Scientist: The target is a Mor transcription activator domain-containing protein from Hymenobacter: MKVIDILNQLDEKGQLVALYRSGCINVRTYAYRDVYLRWQTLRASMRYYEDNAGAVRQVAAEMEISVPSVYRAIAGMEKTTEA

The starting nanobody, numbered sequentially along its chain, is: QVQLVESGGGLVQPGGSLRLSCAASGSSFDLFIMGWYRQAPGKQRELVAHISGNGRTKYADSVKGRFTISRDNAKNTVYLQMNSLKPEDTAVYYCNERFKLTSSLGRRYPELFDSWGQGTQVTVSS

Folding the sequences together gives this model.
Amino acid sequence: MKVIDILNQLDEKGQLVALYRSGCINVRTYAYRDVYLRWQTLRASMRYYEDNAGAVRQVAAEMEISVPSVYRAIAGMEKTTEA
Amino acid sequence: QVQLVESGGGLVQPGGSLRLSCAASGSSFDLFIMGWYRQAPGKQRELVAHISGNGRTKYADSVKGRFTISRDNAKNTVYLQMNSLKPEDTAVYYCNERFKLTSSLGRRYPELFDSWGQGTQVTVSS
């Protein structure tokens, strides 16, 4: 299961904020997830259809972060967690 | 939890220079907008300068041409070079770190994404 899927399930249950407030997950997890969700929204649009790199540049511009930072957030959220 | 530690404040003559530093603990420093704010006694805290993760800068009009903000992402540090200091620059200078959110979660819990240092005193006196 990908990290993003776990975080989305926790958010659907209203548990994600509670885990942050308890210190179980950090602010960087929220930041990475926010970057990833925006990227997914853009790449699903007609404007960035089949243009993943263009969607990355748009996220970077919107959030005023570097392109490598966007790719790091994507990689972090797409990581699988297996025992 | 992020900790921000300012340094470099002090007493300086008008026309002098100081360099403030702010070291941030934690990872993903490059995602954050870093800023310097100042507060003089009896006044509201005001923006001095900020620098985004991709290097874009903004300055208060009162400091343009005299102050320069910069960041070193490898050292998790932001700097404020203050030149041509004036008595009206006297204040406590605060380092700030924030993330520019696009989701509704950030609007519901803004305190989760905005962190402040404890401040460093800058005094410019003749």
């Amino acid at each position: 299961m990908k990290v993003i899927d776990i975080l989305n399930q926790l958010d659907e249950k209203g548990q994600l904020v509670a885990l942050y407030r308890s210190g179980c997950i950090n602010v960087r997890t929220y930041a990475y997830r926010d970057v990833y969700l925006r990227w997914q929204t853009l790449r699903a649009s007609m404007r960035y259809y089949e243009d993943n790199a263009g969607a990355v540049r748009q996220v970077a511009a919107e959030m005023e972060i570097s392109v490598p930072s966007v790719y790091r957030a994507i990689a972090g959220m797409e990581k699988t967690t297996e025992a | 939890q992020v900790q921000l530690v300012e340094s470099g404040g002090g007493l300086v003559q008008p026309g002098g220079s100081l360099r403030l530093s702010c070291a941030a603990s934690g990872s993903s420093f490059d995602l954050f907008i870093m800023g310097w704010y100042r507060q003089a006694p009896g006044k509201q805290r005001e923006l001095v300068a900020h620098i985004s993760g991709n290097g874009r800068t903004k300055y208060a009009d009162s400091v343009k041409g005299r102050f320069t903000i910069s960041r070193d992402n490898a050292k998790n540090t932001v700097y404020l070079q203050m030149n041509s200091l004036k008595p009206e620059d006297t204040a406590v200078y605060y380092c700030n770190e924030r993330f520019k959110l696009t989701s509704s979660l950030g609007r519901r819990y803004p305190e989760l994404f905005d962190s402040w240092g404890q401040g460093t005193q800058v005094t410019v006196s003749s």

How does it sit?

Colleague: Every structure and outcome here comes from computation, with no binding measured. In CDR1, Asp30 pairs with target Arg72, and Leu31 nestles against target Ala31, Tyr32 and Ile65. CDR2 makes backbone hydrogen bonds with target Glu64, in a loop. CDR3 lies across helices: Thr102 and Ser103 hydrogen-bond to target Asp34, while Phe113 covers target Val27 and Tyr30.

Scientist: What does a mutant with Thr102Asn and Glu111Tyr, both in CDR3, do?

Colleague: The modelled interaction is essentially unchanged, so the start remains the incumbent. Asn102 keeps the backbone bond to target Asp34 but loses threonine's side-chain bond. Tyr111 gives up the salt bridge to target Arg21. New hydrophobic contacts from binder Leu112 and Phe113 may compensate.

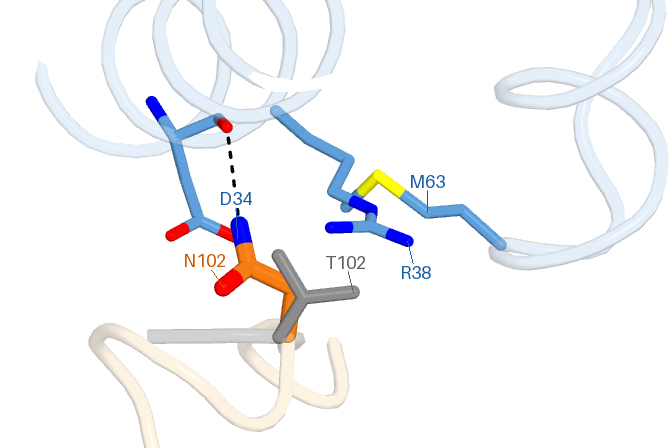
Thr102Asn beside target Asp34, Arg38 and Met63, with the old side chain gray, the new one orange and target residues blue. Only one of the repeated predictions is pictured each time, with dashes for its possible hydrogen bonds; the text counts only contacts that most of the models share.

Scientist: What about Ser28Asp and Leu31Phe in CDR1, with Glu111Pro and Phe113Tyr?

Colleague: Again the modelled interaction holds level, and the incumbent stays. Asp28 forms salt bridges with target Arg28 and Arg72, and the larger Phe31 reaches target Val35. However, Pro111 cannot pair with target Arg21, and Tyr113 leaves target Tyr30. Gains and losses may cancel.

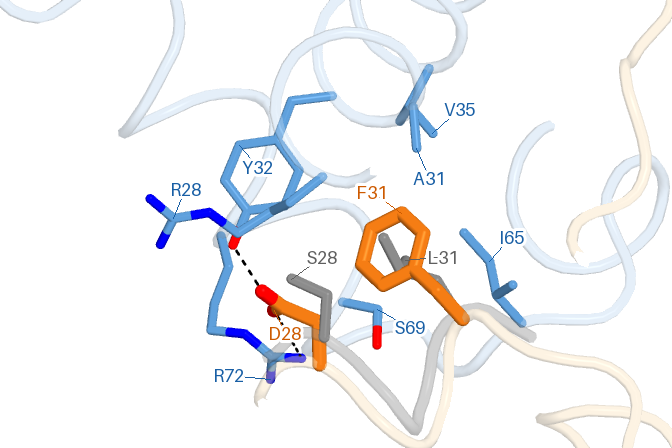
Leu31Phe and Ser28Asp with target Arg28, Tyr32, Val35 and Arg72.

Scientist: And Phe99Leu with Tyr109Arg, in CDR3?

Colleague: That strengthens the modelled interaction, making this mutant the incumbent. Phe99 lay against target Ala31, Asp34 and Met63; the smaller leucine meets target Val27 instead. Arg109 replaces contacts with target Val17 and Arg21 with a positive charge near that arginine, which looks unfavorable. Leucine is therefore the likelier contributor, though neither edit is isolated.

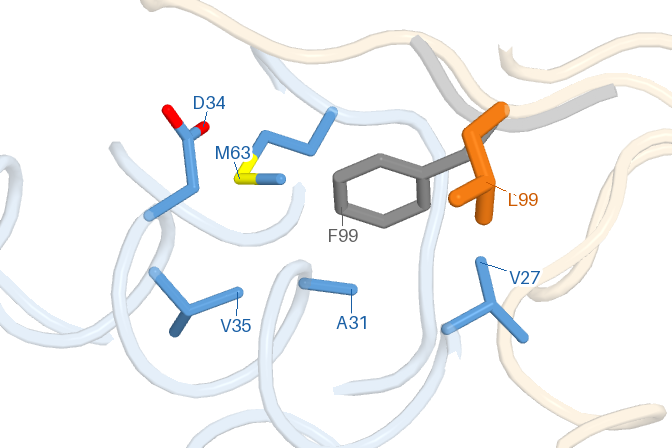
Phe99Leu among target Val27, Ala31, Asp34 and Met63.

Scientist: How about Leu31Ile, Gly53His, Lys100Glu and Leu105Tyr, spanning all three CDRs?

Colleague: The modelled interaction becomes far weaker, with no reliable placement for the nanobody. In the incumbent, Lys100 pairs with target Glu64, so glutamate could bring repulsion. Histidine might also crowd the backbone bond from binder Gly53 to that residue. The blame can't be apportioned.

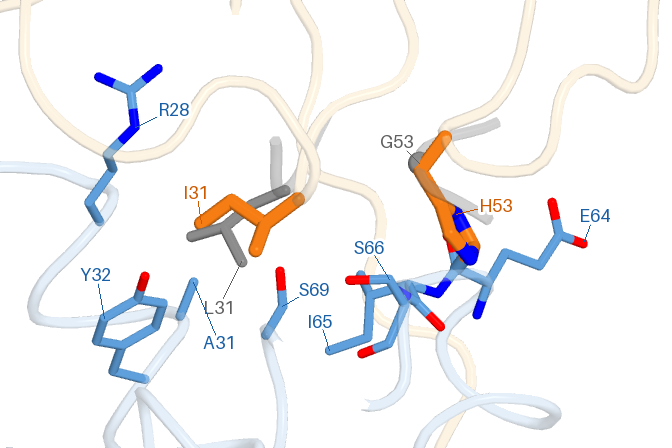
Leu31Ile and Gly53His near target Tyr32, Glu64 and Ile65.

Scientist: Take Ser28Asp, Ser52Asp in CDR2, Ser103Leu and Leu105Val.

Colleague: Much weaker: the modelled interaction has no dependable pose. Asp52 would put negative charge near target Glu64, and Leu103 lacks the hydroxyl that bonded to target Asp34. Those are plausible suspects, since Ser28Asp was tolerated in other company.

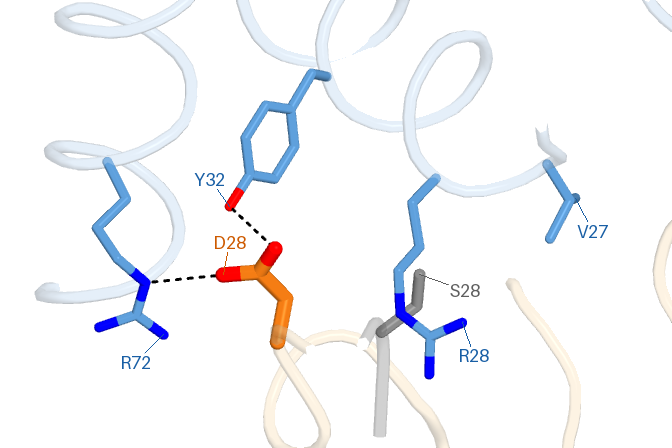
Ser28Asp with target Val27, Arg28, Tyr32 and Arg72.

Scientist: What happens with Ser52Ala and Thr102Trp?

Colleague: We get a stronger modelled interaction and a new incumbent. Ala52 rests against target Glu64, which serine only grazed. Trp102 keeps the backbone bond to target Asp34 and the contact with target Arg38, but loses the side-chain bond and target Met63. These contacts don't clearly explain the gain.

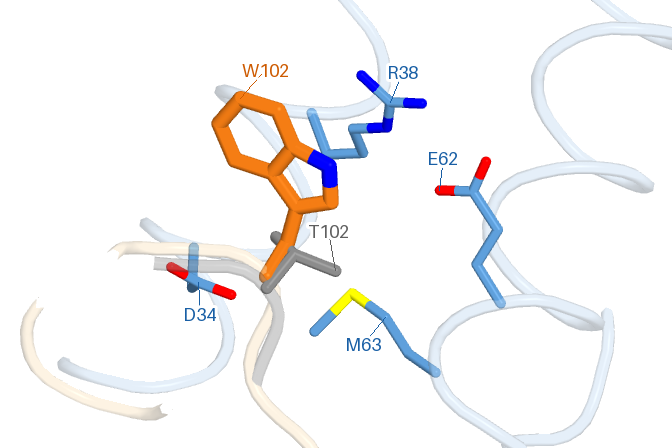
Thr102Trp near target Asp34, Arg38, Glu62 and Met63.

Scientist: And Ala52Gly, Trp102Thr, Ser103Thr and Arg109Tyr together?

Colleague: The modelled interaction strengthens, and this mutant takes over. Restored Thr102 regains its side-chain bond to target Asp34. Thr103 bonds there as serine did, and with its extra methyl also touches target Leu37 and Arg38. Restored Tyr109 removes the like-charge pairing and meets target Val17, while Gly52 only brushes target Glu64. The credit stays with the group.

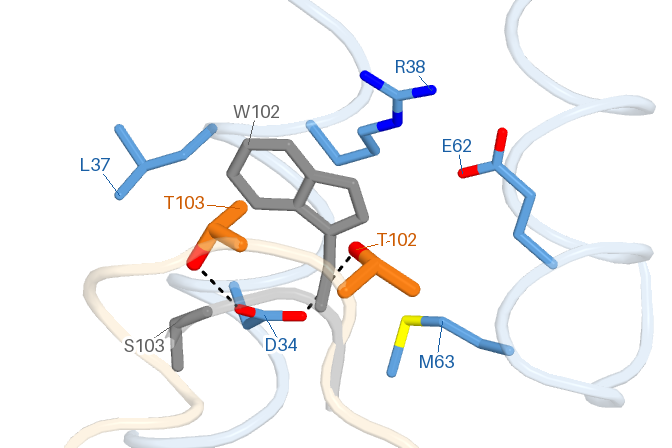
Trp102Thr and Ser103Thr beside target Asp34, Leu37 and Arg38.

Scientist: What do Asp30Lys and Gly53Asn give?

Colleague: A weaker modelled interaction, so neither is kept. Asp30 formed salt bridges with target Arg28 and Arg72 and a hydrogen bond to target Ser69; lysine loses them all. Asn53 retains the backbone bond to target Glu64, so the charge reversal is the more obvious suspect.

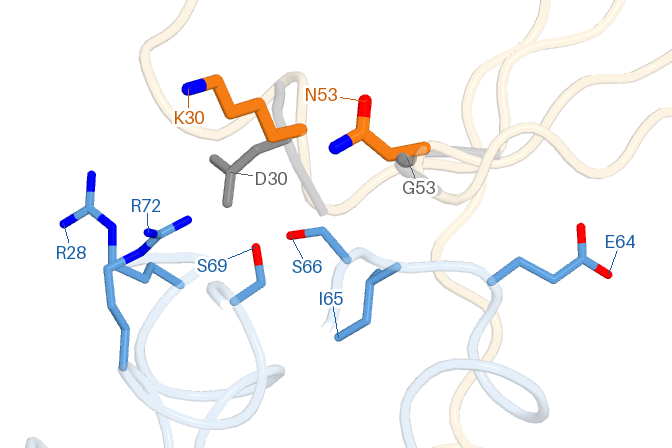
Asp30Lys and Gly53Asn with target Arg28, Glu64, Ser69 and Arg72.

Scientist: Thr103Gly by itself?

Colleague: It weakens the modelled interaction. Glycine preserves the backbone bond to target Asp34, but loses the hydroxyl's bond and the packing against target Leu37 and Arg38. As a lone edit, it suggests that this side chain contributes directly, although added loop flexibility could matter too.

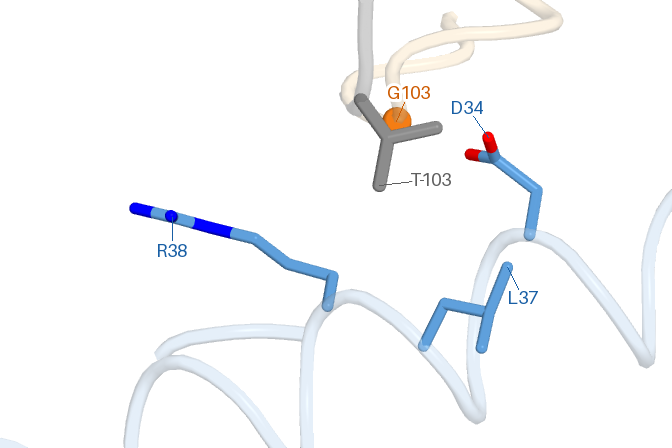
Thr103Gly next to target Asp34, Leu37 and Arg38.

Scientist: How does Pro110Ser, in CDR3, fare?

Colleague: The modelled interaction grows stronger, and serine joins the incumbent. Neither residue holds a steady contact with the target, so the effect looks indirect: removing proline's ring may let the loop resettle. Binder Tyr109 now hydrogen-bonds to target Asp11, Lys100 bonds to the backbone of target Glu62, and Leu105 reaches target Leu37. The gain comes despite losing binder Glu111's salt bridge to target Arg21.

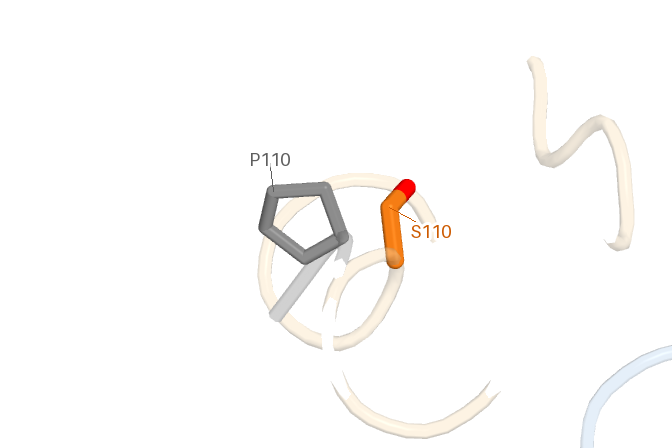
Pro110Ser, with no target residue near enough to be drawn.

Scientist: What about Gly53Arg with Leu101Ile?

Colleague: This pair leaves the modelled interaction far weaker. Arg53 touches target Ile65 but loses the backbone bond to target Glu64, and neighboring Asn54 slips off Ile65. Ile101 meets target Asp34 just as leucine did. I infer that a bulky residue at 53 disturbs the close approach of CDR2.

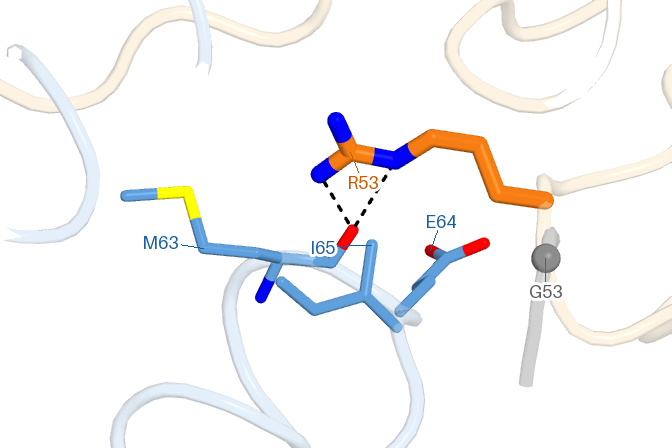
Gly53Arg by target Met63, Glu64 and Ile65.

Scientist: And Ser28Thr with Arg56Leu, in CDR1 and CDR2?

Colleague: The modelled interaction comes out weaker. Thr28 presses more closely than serine on target Val27 and Arg28, and Leu56 more closely than arginine on target Glu64. Closer contact brings no net benefit, perhaps because a positive charge near that glutamate is lost.

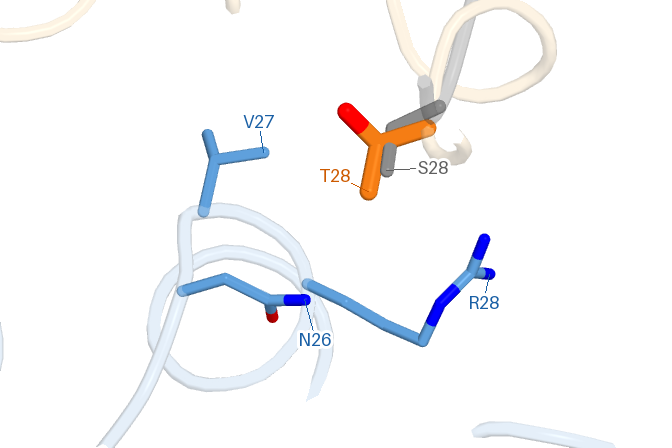
Ser28Thr alongside target Asn26, Val27 and Arg28.

Scientist: Ser28Val alone?

Colleague: Here too the modelled interaction weakens. Valine makes the same contacts as threonine, with target Val27 and Arg28. Both branch close to the backbone, which may suit this spot poorly, but the contacts themselves don't explain the loss.

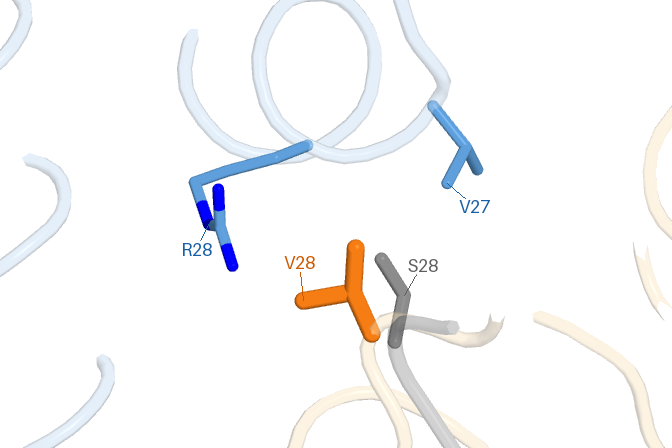
Ser28Val beside target Val27 and Arg28.

Scientist: What does Leu112Ile do in CDR3?

Colleague: It makes the modelled interaction weaker. Leucine skimmed target Val17, Tyr20, Arg21 and Tyr30. Isoleucine settles against Tyr20, while binder Tyr109 loses target Val17. Moving the branch point may unsettle this stretch of the loop.

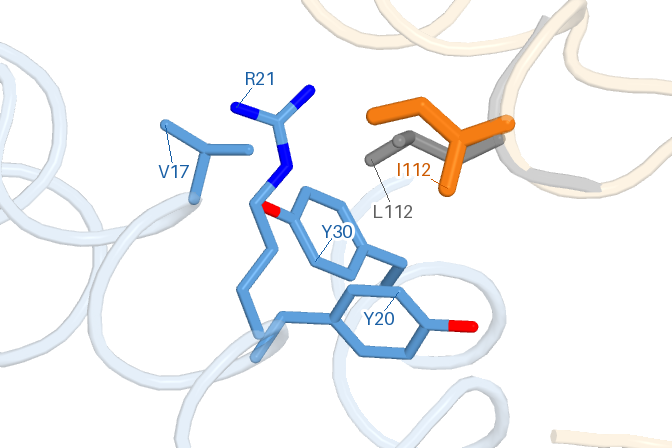
Leu112Ile among target Val17, Tyr20, Arg21 and Tyr30.

Scientist: How about Leu99Phe with Phe113Tyr?

Colleague: The modelled interaction weakens sharply. Phe99 touches target Ala31 as leucine did, but Tyr113 loses target Tyr20, and binder Asp30 loses its salt bridge to target Arg28. These rings coexisted in an earlier mutant without net cost, so their effect seems to depend on the surrounding residues.

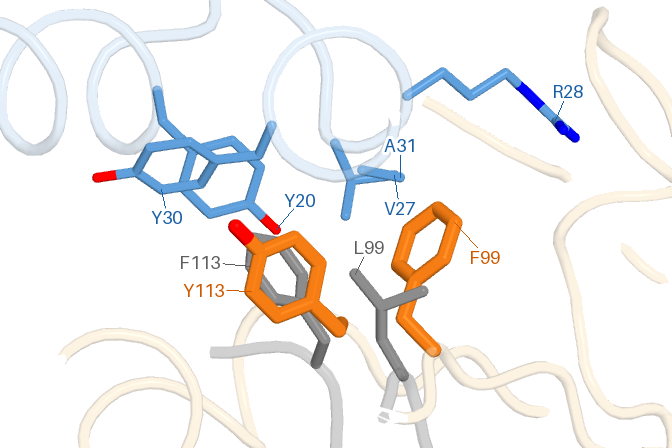
Phe113Tyr and Leu99Phe with target Tyr20, Val27, Tyr30 and Ala31.

Scientist: And Leu99Phe with Phe113Gly?

Colleague: That also gives a much weaker modelled interaction. Phe99 adds target Met63, but Gly113 abandons the hydrophobic patch of target Tyr20, Val27 and Tyr30. Binder Asp30 again loses target Arg28, hinting that the shared Leu99Phe edit shifts the fit, though it never appears alone.

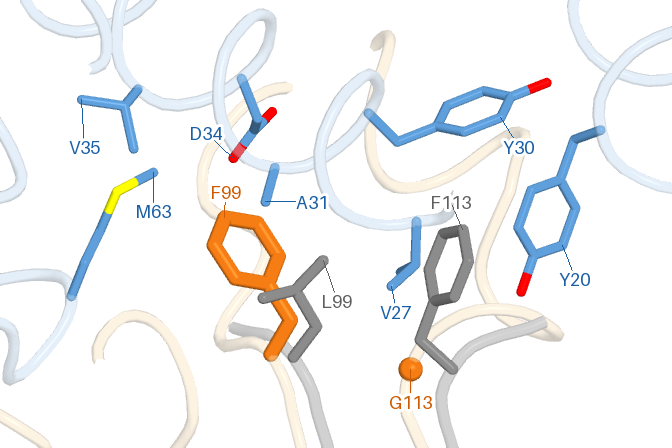
Leu99Phe and Phe113Gly with target Tyr20, Val27, Tyr30, Ala31 and Met63.

Scientist: Which design comes out best overall?

Colleague: The incumbent carrying Ser52Gly, Phe99Leu, Ser103Thr and Pro110Ser. Its modelled interaction is far stronger than the start's, and its interface is confidently predicted.

Its sequence is: QVQLVESGGGLVQPGGSLRLSCAASGSSFDLFIMGWYRQAPGKQRELVAHIGGNGRTKYADSVKGRFTISRDNAKNTVYLQMNSLKPEDTAVYYCNERLKLTTSLGRRYSELFDSWGQGTQVTVSS

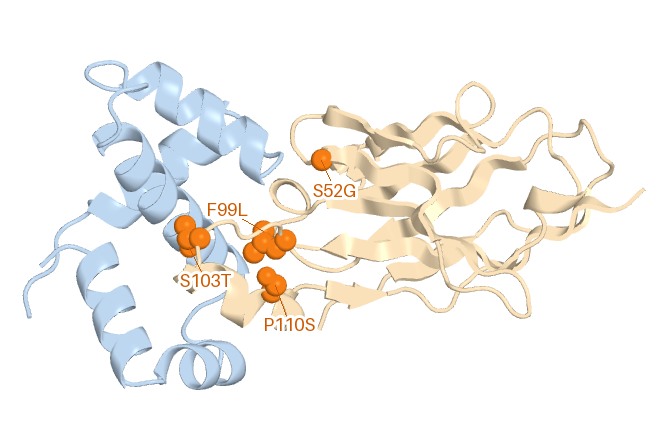
The whole final complex, with the target pale blue, the binder pale orange and side chains that differ from the start as orange spheres.

Scientist: So what does this target want from a binder?

Colleague: The predictions favor small hydroxyl-bearing residues around target Asp34, especially Thr103, which both bonds and packs; Thr102 bonds too but is more replaceable. They favor complementary charges, with binder Asp30 facing target Arg28 and Lys100 facing target Glu64, and glycine at 53 for close backbone contact with that loop. Hydrophobic contact comes from binder Leu99 against target Ala31, and Phe113 against target Tyr20, Val27 and Tyr30. Ser110 appears to help binder Tyr109 reach target Asp11, while the salt bridge to target Arg21 looks dispensable.

They disfavor valine or threonine at binder position 28, glycine at 103 and isoleucine at 112. From combined edits, and so less certainly, they also discourage charge reversals at 30 and 100, bulk at 53, and phenylalanine at 99 alongside a replacement for Phe113.